# Redesigning a minibinder against desulfoferrodoxin

The target was desulfoferrodoxin from an Anaerolineae bacterium, and the starting design was a 92-residue minibinder.

Target sequence: MEELFKKVNRVQDPTNLQGLEVKHAPVFRLPEVVKAGEPFTLKVTIGQTPHGMEGKHHIEWLDLYAGEVFLAHILFSPVLPRAEVEVPLVLDESTTLRARSLCNLHGVWEGTREVVVQ

Starting design: QRVRVPVSAYAQARLREEIKRAMRELKRRILERRGEDAPVLLIVLFPGALSKDPDVGALEVDAYGLNEEDVRELREVLRELRRRGEEVDRRR

A model of the two together, with the target as the first chain:
């Protein structure tokens, strides 16, 4: 538990999630084709299915980046919100999307997704 | 409820952690006032963050579950962050 809060926890192999990664890895959903300058919807879910949101154990926040550019800071209350969000984005060039989320018991988790922009 | 104030891309980068702390503190105050199970979601967005012009930008909050008092407090927080951004821009 304390070790999990000493660093950003990173998904080792996104095609084979293990242990705590199953509930904490950010999972990205976006259109197969992303065209420069055209808005699209990015969906981010914390975990393979949304992480639980109980008062004693829940996702507190989610940060989103495109490359080094900070895009969003998303704050959840416990209980009724699901551990997922949809945000509109416009990208002009290919980039790596990065998400970091805080679980109040299991620390900060980071996942990435390469996006090819046409 | 969406609330938007101008904050340059330059100032956003310099103030990122201050903005995050202010929003987390706002959520904490709302929950303290309304109960820990109040259904609050704050989506803090940085429109124009990918612009190549560092003088362009905004701070936008897409907020859910806020009552009238909460929205007034959100607007006050955003006004202060705008003022901080203008101060950062002046010292540039």
């Amino acid at each position: 538990m304390e070790e999990l809060f000493k660093k950003v926890n990173r998904v080792q192999d996104p095609t084979n999630l293990q242990g705590l990664e199953v509930k904490h890895a950010p999972v990205f959903r976006l259109p197969e084709v992303v065209k420069a300058g055209e808005p699209f919807t990015l969906k981010v879910t914390i975990g393979q299915t949304p992480h639980g949101m109980e008062g004693k154990h829940h996702i507190e926040w989610l940060d989103l980046y495109a490359g080094e550019v900070f895009l969003a800071h998303i704050l959840f209350s416990p209980v009724l919100p699901r551990a997922e969000v949809e945000v509109p984005l416009v990208l002009d060039e290919s980039t790596t999307l990065r998400a970091r989320s805080l679980c109040n018991l299991h620390g900060v988790w980071e996942g990435t997704r390469e996006v090819v922009v046409q | 409820q969406r609330v938007r104030v101008p904050v340059s891309a330059y100032a956003q980068a310099r103030l990122r952690e201050e903005i995050k702390r202010a929003m987390r503190e706002l959520k904490r105050r709302i929950l303290e006032r309304r109960g820990e199970d109040a259904p609050v979601l704050l989506i803090v967005l940085f429109p124009g963050a990918l612009s190549k012009d560092p003088d362009v930008g905004a701070l936008e909050v897409d907020a859910y579950g806020l009552n009238e008092e909460d929205v007034r407090e959100l607007r006050e927080v955003l006004r202060e962050l705008r003022r901080r951004g203008e101060e950062v821009d002046r010292r540039r």

All structures and outcomes described here were computed, and no affinity was measured.

The binder's second strand lay alongside a target strand, with Leu42, Val44 and Phe46 forming backbone hydrogen bonds to target Leu75, His73 and Leu71. Binder Leu41 and Ile43 added hydrophobic packing. In the flanking loops, Ala38 and Val40 hydrogen-bonded to target Ser77, Pro39 touched target Leu80, and Leu50 rested on target Val69 and Leu71.

The binder's first helix covered the same region through Arg16, Lys20, Arg24 and Lys27, with Lys20 forming a salt bridge to target Asp63. Each new design was made from the current lead, the best so far, and compared with it. Substitutions always refer to the binder.

## Leu45Ile

Leu45Ile weakened predicted binding. This strand leucine had grazed target Leu71, Ala72 and Val87, while isoleucine grazed only Leu71. Binder Ile43 and Phe46 also lost packing on target Val85 and Ala72, respectively. Branching closer to the backbone may have disturbed the fit of these neighbours.

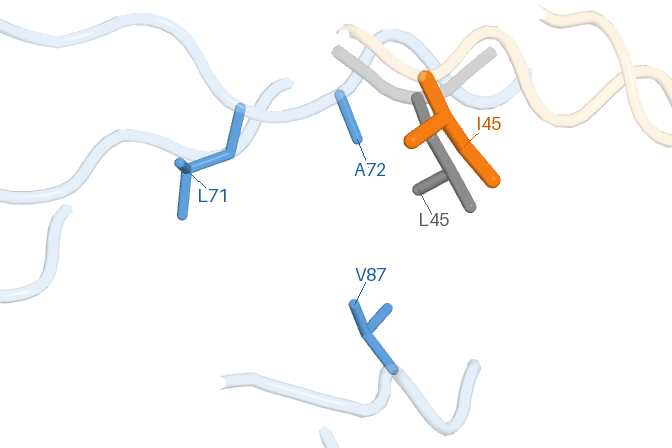
Leu45Ile near target Leu71, Ala72 and Val87, with the old side chain gray, the new one orange and target residues blue. These views use one predicted model apiece and draw its polar contacts as dashes; some don't hold up in repeat predictions, and the text doesn't count them.

## Met23Ile/Leu50Glu

Met23Ile/Leu50Glu was a far poorer predicted binder, with no reliable pose. Met23, on the helix, had only brushed target Leu75, while Leu50 had covered target Val69 and Leu71. An added negative charge might be unwelcome on this acidic target, but either substitution could have been responsible.

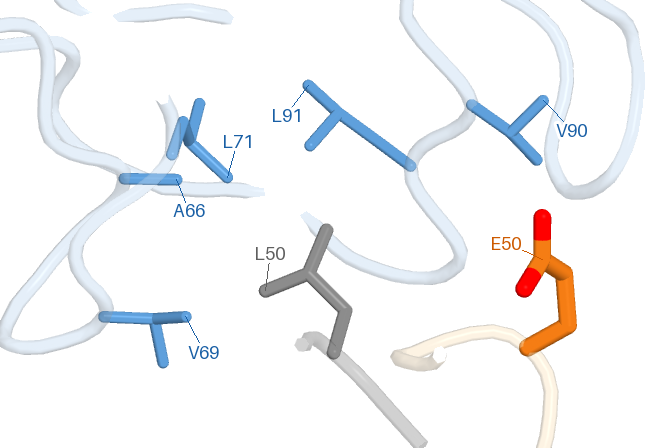
Leu50Glu laid onto the earlier design's pose, with target Ala66, Val69, Leu71, Val90 and Leu91.

## Ile43Val

Ile43Val left predicted binding about the same. Valine, one carbon smaller, still packed against target Ile74 but no longer reached target Val85. That contact appeared dispensable here, and the starting design remained the lead.

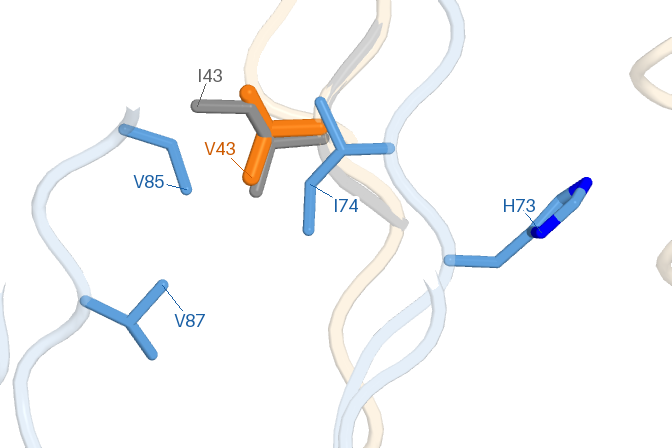
Ile43Val beside target His73, Ile74, Val85 and Val87.

## Leu41Tyr

With Leu41Tyr, the modelled interaction got weaker. Tyrosine kept leucine's packing on target Phe76, added target Ile74 and hydrogen-bonded to the backbone of target Glu84. Farther along, however, binder Phe46 lost target Ala72, and Leu50 lost target Val69 and Leu71. The ring's local gains may have come at the expense of the overall fit.

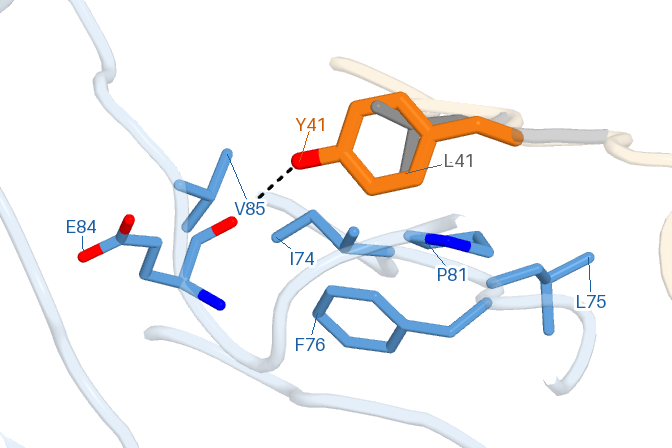
Leu41Tyr among target Ile74, Leu75, Phe76, Pro81, Glu84 and Val85.

## Ile43Ala

Ile43Ala came out behind in the prediction. Like valine, alanine kept target Ile74 and lost target Val85, so contact partners alone did not explain the difference. Alanine buries less hydrophobic surface and favors strands less than either branched residue, which may account for it.

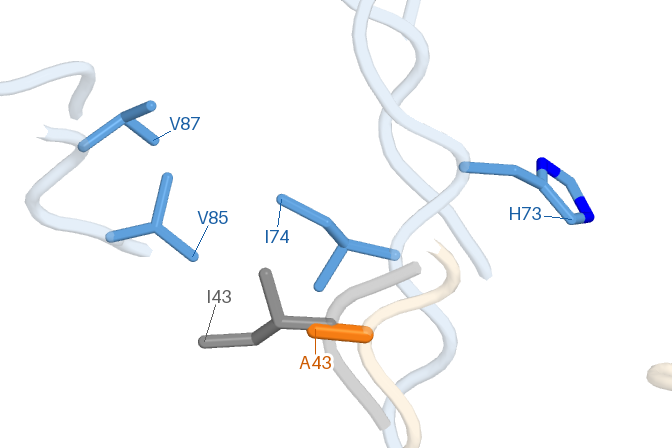
Ile43Ala beside target His73, Ile74, Val85 and Val87.

## Leu41Phe/Val44Tyr

Leu41Phe/Val44Tyr made little difference to predicted binding and was not carried forward. Phe41 added target Pro81 to the existing Phe76 contact. Tyr44 preserved the backbone pairing and packing with target His73 while reaching target Phe70, and binder Lys20 gained a hydrogen bond to target Tyr65. Lost packing on target Val85, Ala72 and Leu71 may have offset these gains.

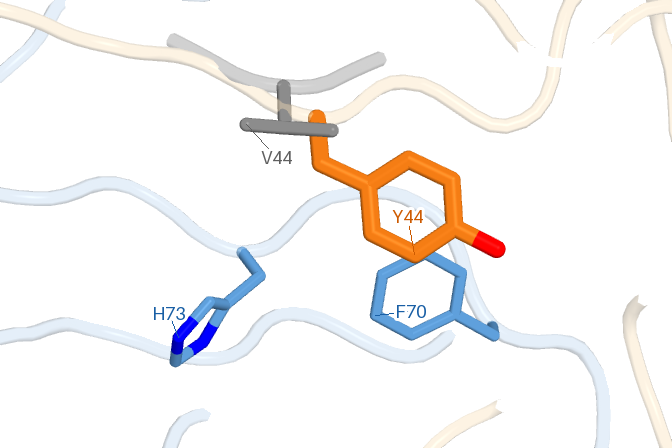
Val44Tyr with target Phe70 and His73.

## Leu41Phe

Leu41Phe alone made predicted binding much weaker. The ring touched target Ile74 and Leu75 as well as Phe76, so its contacts offered no clear explanation. Both aromatic substitutions at this position had now fared poorly on their own, and the comparison suggested that Tyr44 had compensated in the previous design.

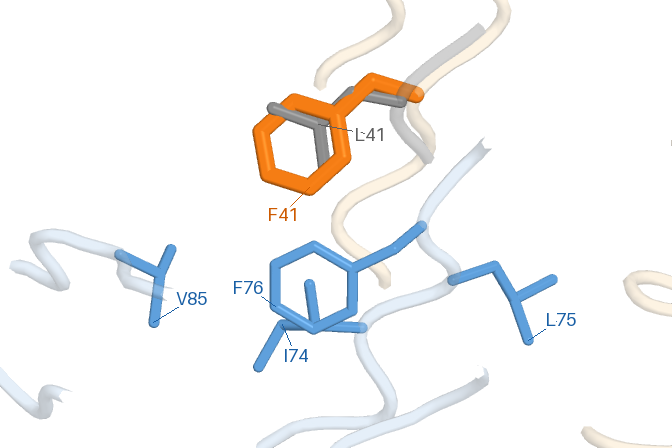
Leu41Phe against target Ile74, Leu75, Phe76 and Val85.

## Lys20Tyr/Met23Asp

Lys20Tyr/Met23Asp fell far behind in the prediction, and the binder could not be placed with confidence. Tyrosine could not replace lysine's salt bridge to target Asp63, and aspartate introduced a charge where methionine had been near hydrophobic target Leu75. Either helix substitution could plausibly have done harm.

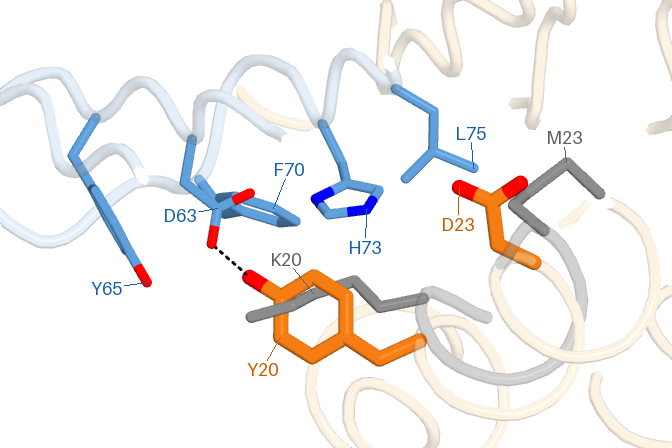
Lys20Tyr/Met23Asp with target Asp63, Tyr65, Phe70, His73 and Leu75.

## Lys20Glu/Ala49Gly

Predicted binding was weaker for Lys20Glu/Ala49Gly. Glu20 still packed on target His73, but lost target Phe70 and put a negative charge near target Asp63. Binder Arg16 took over the salt bridge and engaged target Tyr65. Loop position 49 only grazed target Val69 and Phe70 before and after, making charge reversal the likelier cause, though it was not isolated.

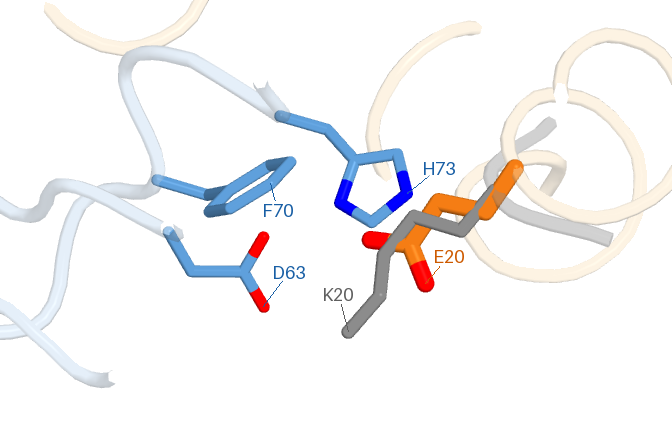
Lys20Glu near target Asp63, Phe70 and His73.

## Lys27Arg

Lys27Arg gave a poorer predicted binder. Arginine retained the hydrogen bond from the helix to the backbone of target Phe76, but its packing moved from that residue to target Leu75. Binder Phe46 also lost target Ala72. These small rearrangements did not clearly explain the result.

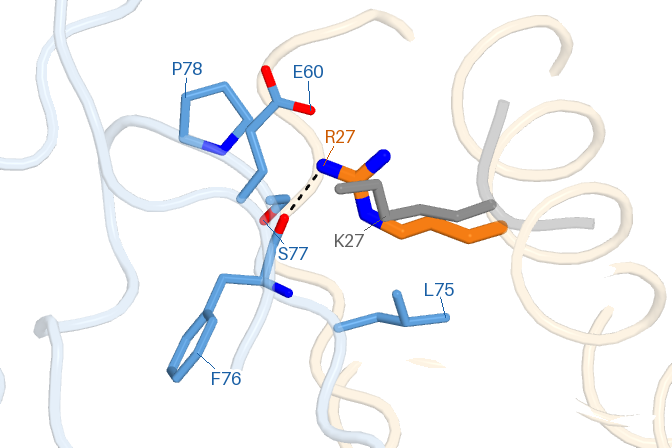
Lys27Arg with target Glu60, Leu75, Phe76, Ser77 and Pro78.

## Met23Tyr

The modelled interaction weakened with Met23Tyr. Tyrosine, like methionine, made only marginal contact with target Leu75. The added bulk brought no new packing, and the contacts left the decline unexplained.

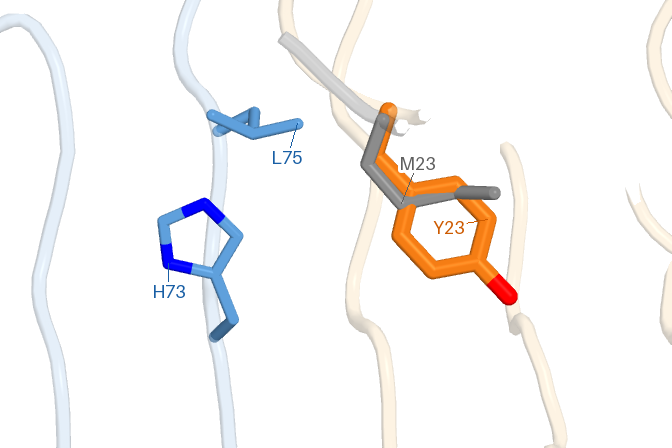
Met23Tyr near target His73 and Leu75.

## Leu50Lys

Leu50Lys strengthened predicted binding and became the current lead. Leucine's packing on target Val69 and Leu71 disappeared, and lysine found no steady partner, although binder Asp37 gained packing on target Val79. No direct contact by lysine explained the gain. Its positive charge may have suited a region containing target Asp92 and Glu93, or the loop may have settled more favorably.

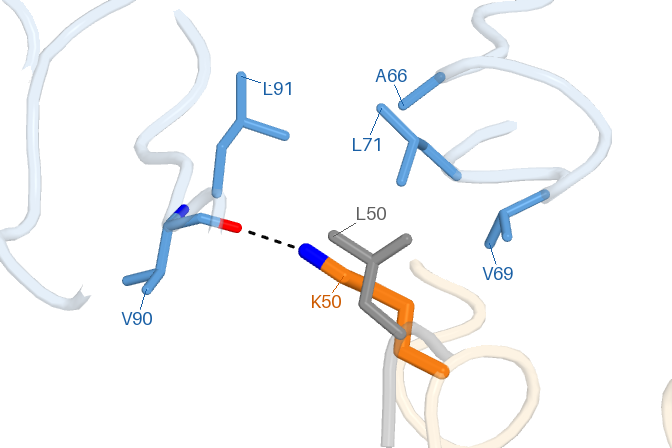
Leu50Lys with target Ala66, Val69, Leu71, Val90 and Leu91.

## Lys27Arg/Pro39Lys

Added to Leu50Lys, Lys27Arg/Pro39Lys came out far ahead in the prediction and became the current lead. Arg27 kept the hydrogen bonds that lysine made in the previous lead to the backbones of target Glu60 and Phe76, while shifting its packing from target Phe76 to Leu75. In the loop, Lys39 lay against target Val79 as well as Leu80, presumably using its long hydrocarbon stem.

Elsewhere, binder Leu41 reached target Val85, Lys50 packed on target Pro88, and Lys52 formed a salt bridge with target Glu93. Binder Leu31 and Asp37 lost contact with target Ser77 and Val79, respectively. Arg27's earlier showing made Lys39 a tempting explanation, but the background had changed and Pro39Lys was never tested alone.

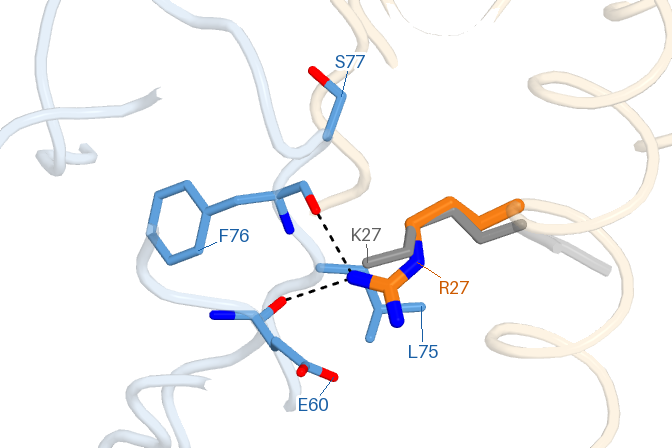
Lys27Arg with target Glu60, Leu75, Phe76 and Ser77.

## Met23Trp/Ala49Pro

Met23Trp/Ala49Pro made the modelled interaction far weaker, leaving no dependable pose. In the current lead, Ala49 packed on target Leu71 and shared a backbone hydrogen bond with target Val90. Proline restricts the backbone and lacks an amide hydrogen, so it may have disrupted this arrangement. Bulky tryptophan, replacing a methionine that had only skimmed target Leu75, could also have contributed.

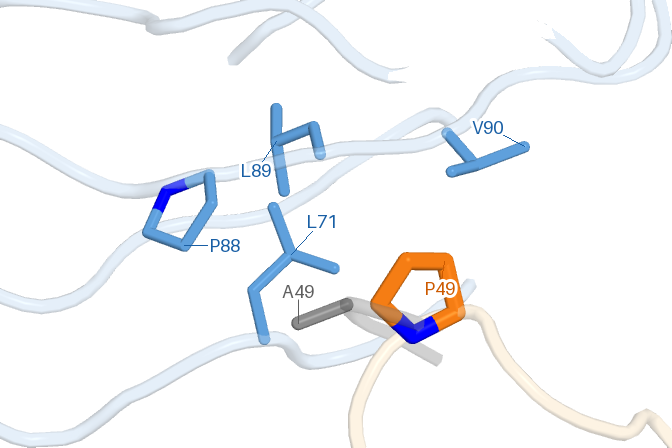
Ala49Pro near target Leu71, Pro88, Leu89 and Val90.

## Lys20Ile/Lys39Tyr

Lys20Ile/Lys39Tyr was a poorer predicted binder. Ile20 preserved packing on target Phe70 and His73 but gave up the salt bridge to target Asp63. Tyr39 kept target Leu80 and exchanged target Val79 for Pro81.

Binder Arg24, Leu31 and Asp37 gained contacts, while Leu41 lost target Val85 and Ala49 lost target Leu71 and Val90. Removing two positive charges may have hurt against this acidic target, although their effects could not be separated.

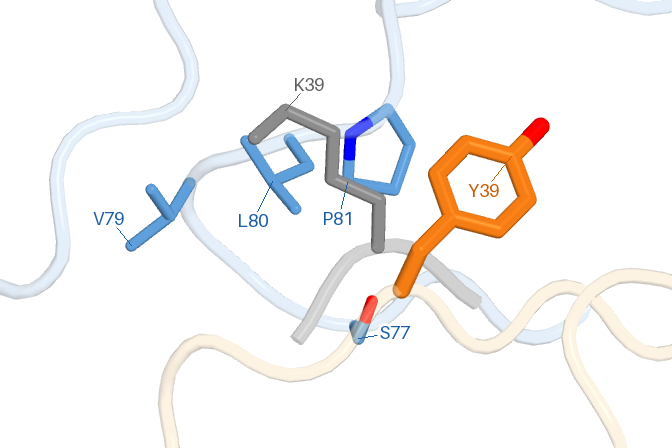
Lys39Tyr beside target Ser77, Val79, Leu80 and Pro81.

## Arg16Asp/Val44Gln

With Arg16Asp/Val44Gln, predicted binding was much weaker and the pose shifted. On the helix, Asp16 packed against and hydrogen-bonded to target Tyr65, whereas arginine had rested on target Phe70. Gln44 touched target Ile74 but lost valine's packing and backbone pairing with target His73.

The helix found new contacts, including target Trp61, but binder Val40 lost its hydrogen bonds to target Ser77, and Arg27 lost its bond to target Glu60. Disrupted strand pairing probably mattered, whichever substitution set it off.

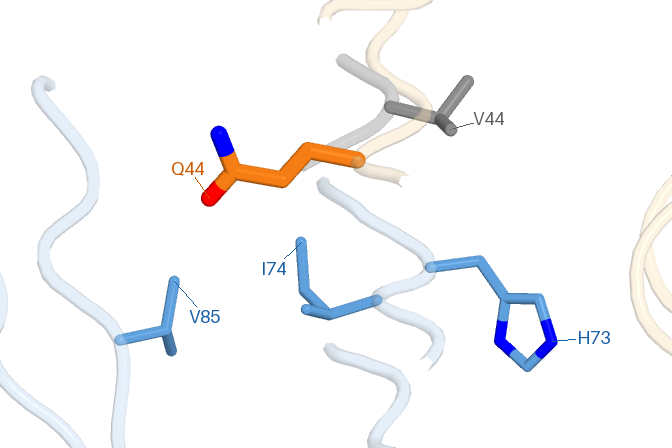
Val44Gln with target His73, Ile74 and Val85.

## Arg27Lys/Ala49Gly

Arg27Lys/Ala49Gly was about level in the prediction, so the current lead stayed. Lys27 retained packing on target Leu75 and the hydrogen bond to the target Phe76 backbone, but lost target Glu60. Gly49 gave up target Leu71 and Val90 and only brushed target Val69. Binder Lys50 and Lys52 also lost their partners, target Pro88 and Glu93. Neither arginine at 27 nor these loop contacts appeared essential.

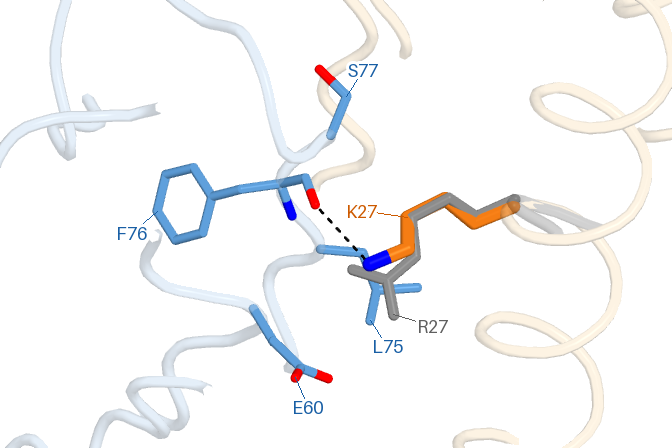
Arg27Lys with target Glu60, Leu75, Phe76 and Ser77.

## The resulting design

The best design overall carried Lys27Arg/Pro39Lys/Leu50Lys. It was a far better predicted binder than the starting design, with a confidently modelled interface.

Final sequence: QRVRVPVSAYAQARLREEIKRAMRELRRRILERRGEDAKVLLIVLFPGAKSKDPDVGALEVDAYGLNEEDVRELREVLRELRRRGEEVDRRR

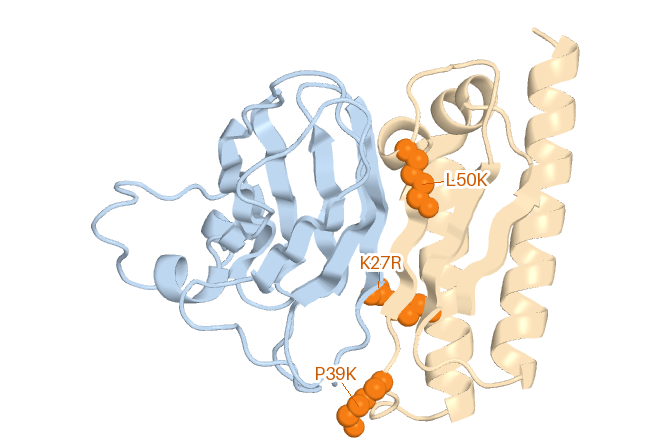
The final complex, with the target pale blue, the binder pale orange and side chains that differ from the start shown as orange spheres.

## What the predictions favor

The predictions favored preserving the backbone pairing of binder positions 40, 42, 44 and 46 with target Ser77, Leu75, His73 and Leu71. Along the strand, they preferred leucine at 41 and 45 and isoleucine or valine at 43. Position 44 suited valine and tolerated tyrosine alongside Phe41.

On the helix, they favored keeping Arg16 over target Phe70, Lys20 opposite target Asp63, and Met23, although only Met23 was varied alone. Position 27 suited a long basic side chain able to hydrogen-bond to the target Phe76 backbone, with the choice of lysine or arginine depending on context. In the loops, lysine was favored at 50 and, together with Arg27, at 39, while alanine or glycine served at 49.

The predictions argued against an aromatic substitution on its own at 41, alanine at 43 and tyrosine at 23. Acidic residues at 16, 20, 23 or 50, glutamine at 44 and proline at 49 also warranted caution, though each appeared only in a paired substitution. Overall, the modelled target preferred an intact, snugly packed partner strand flanked by positive charge.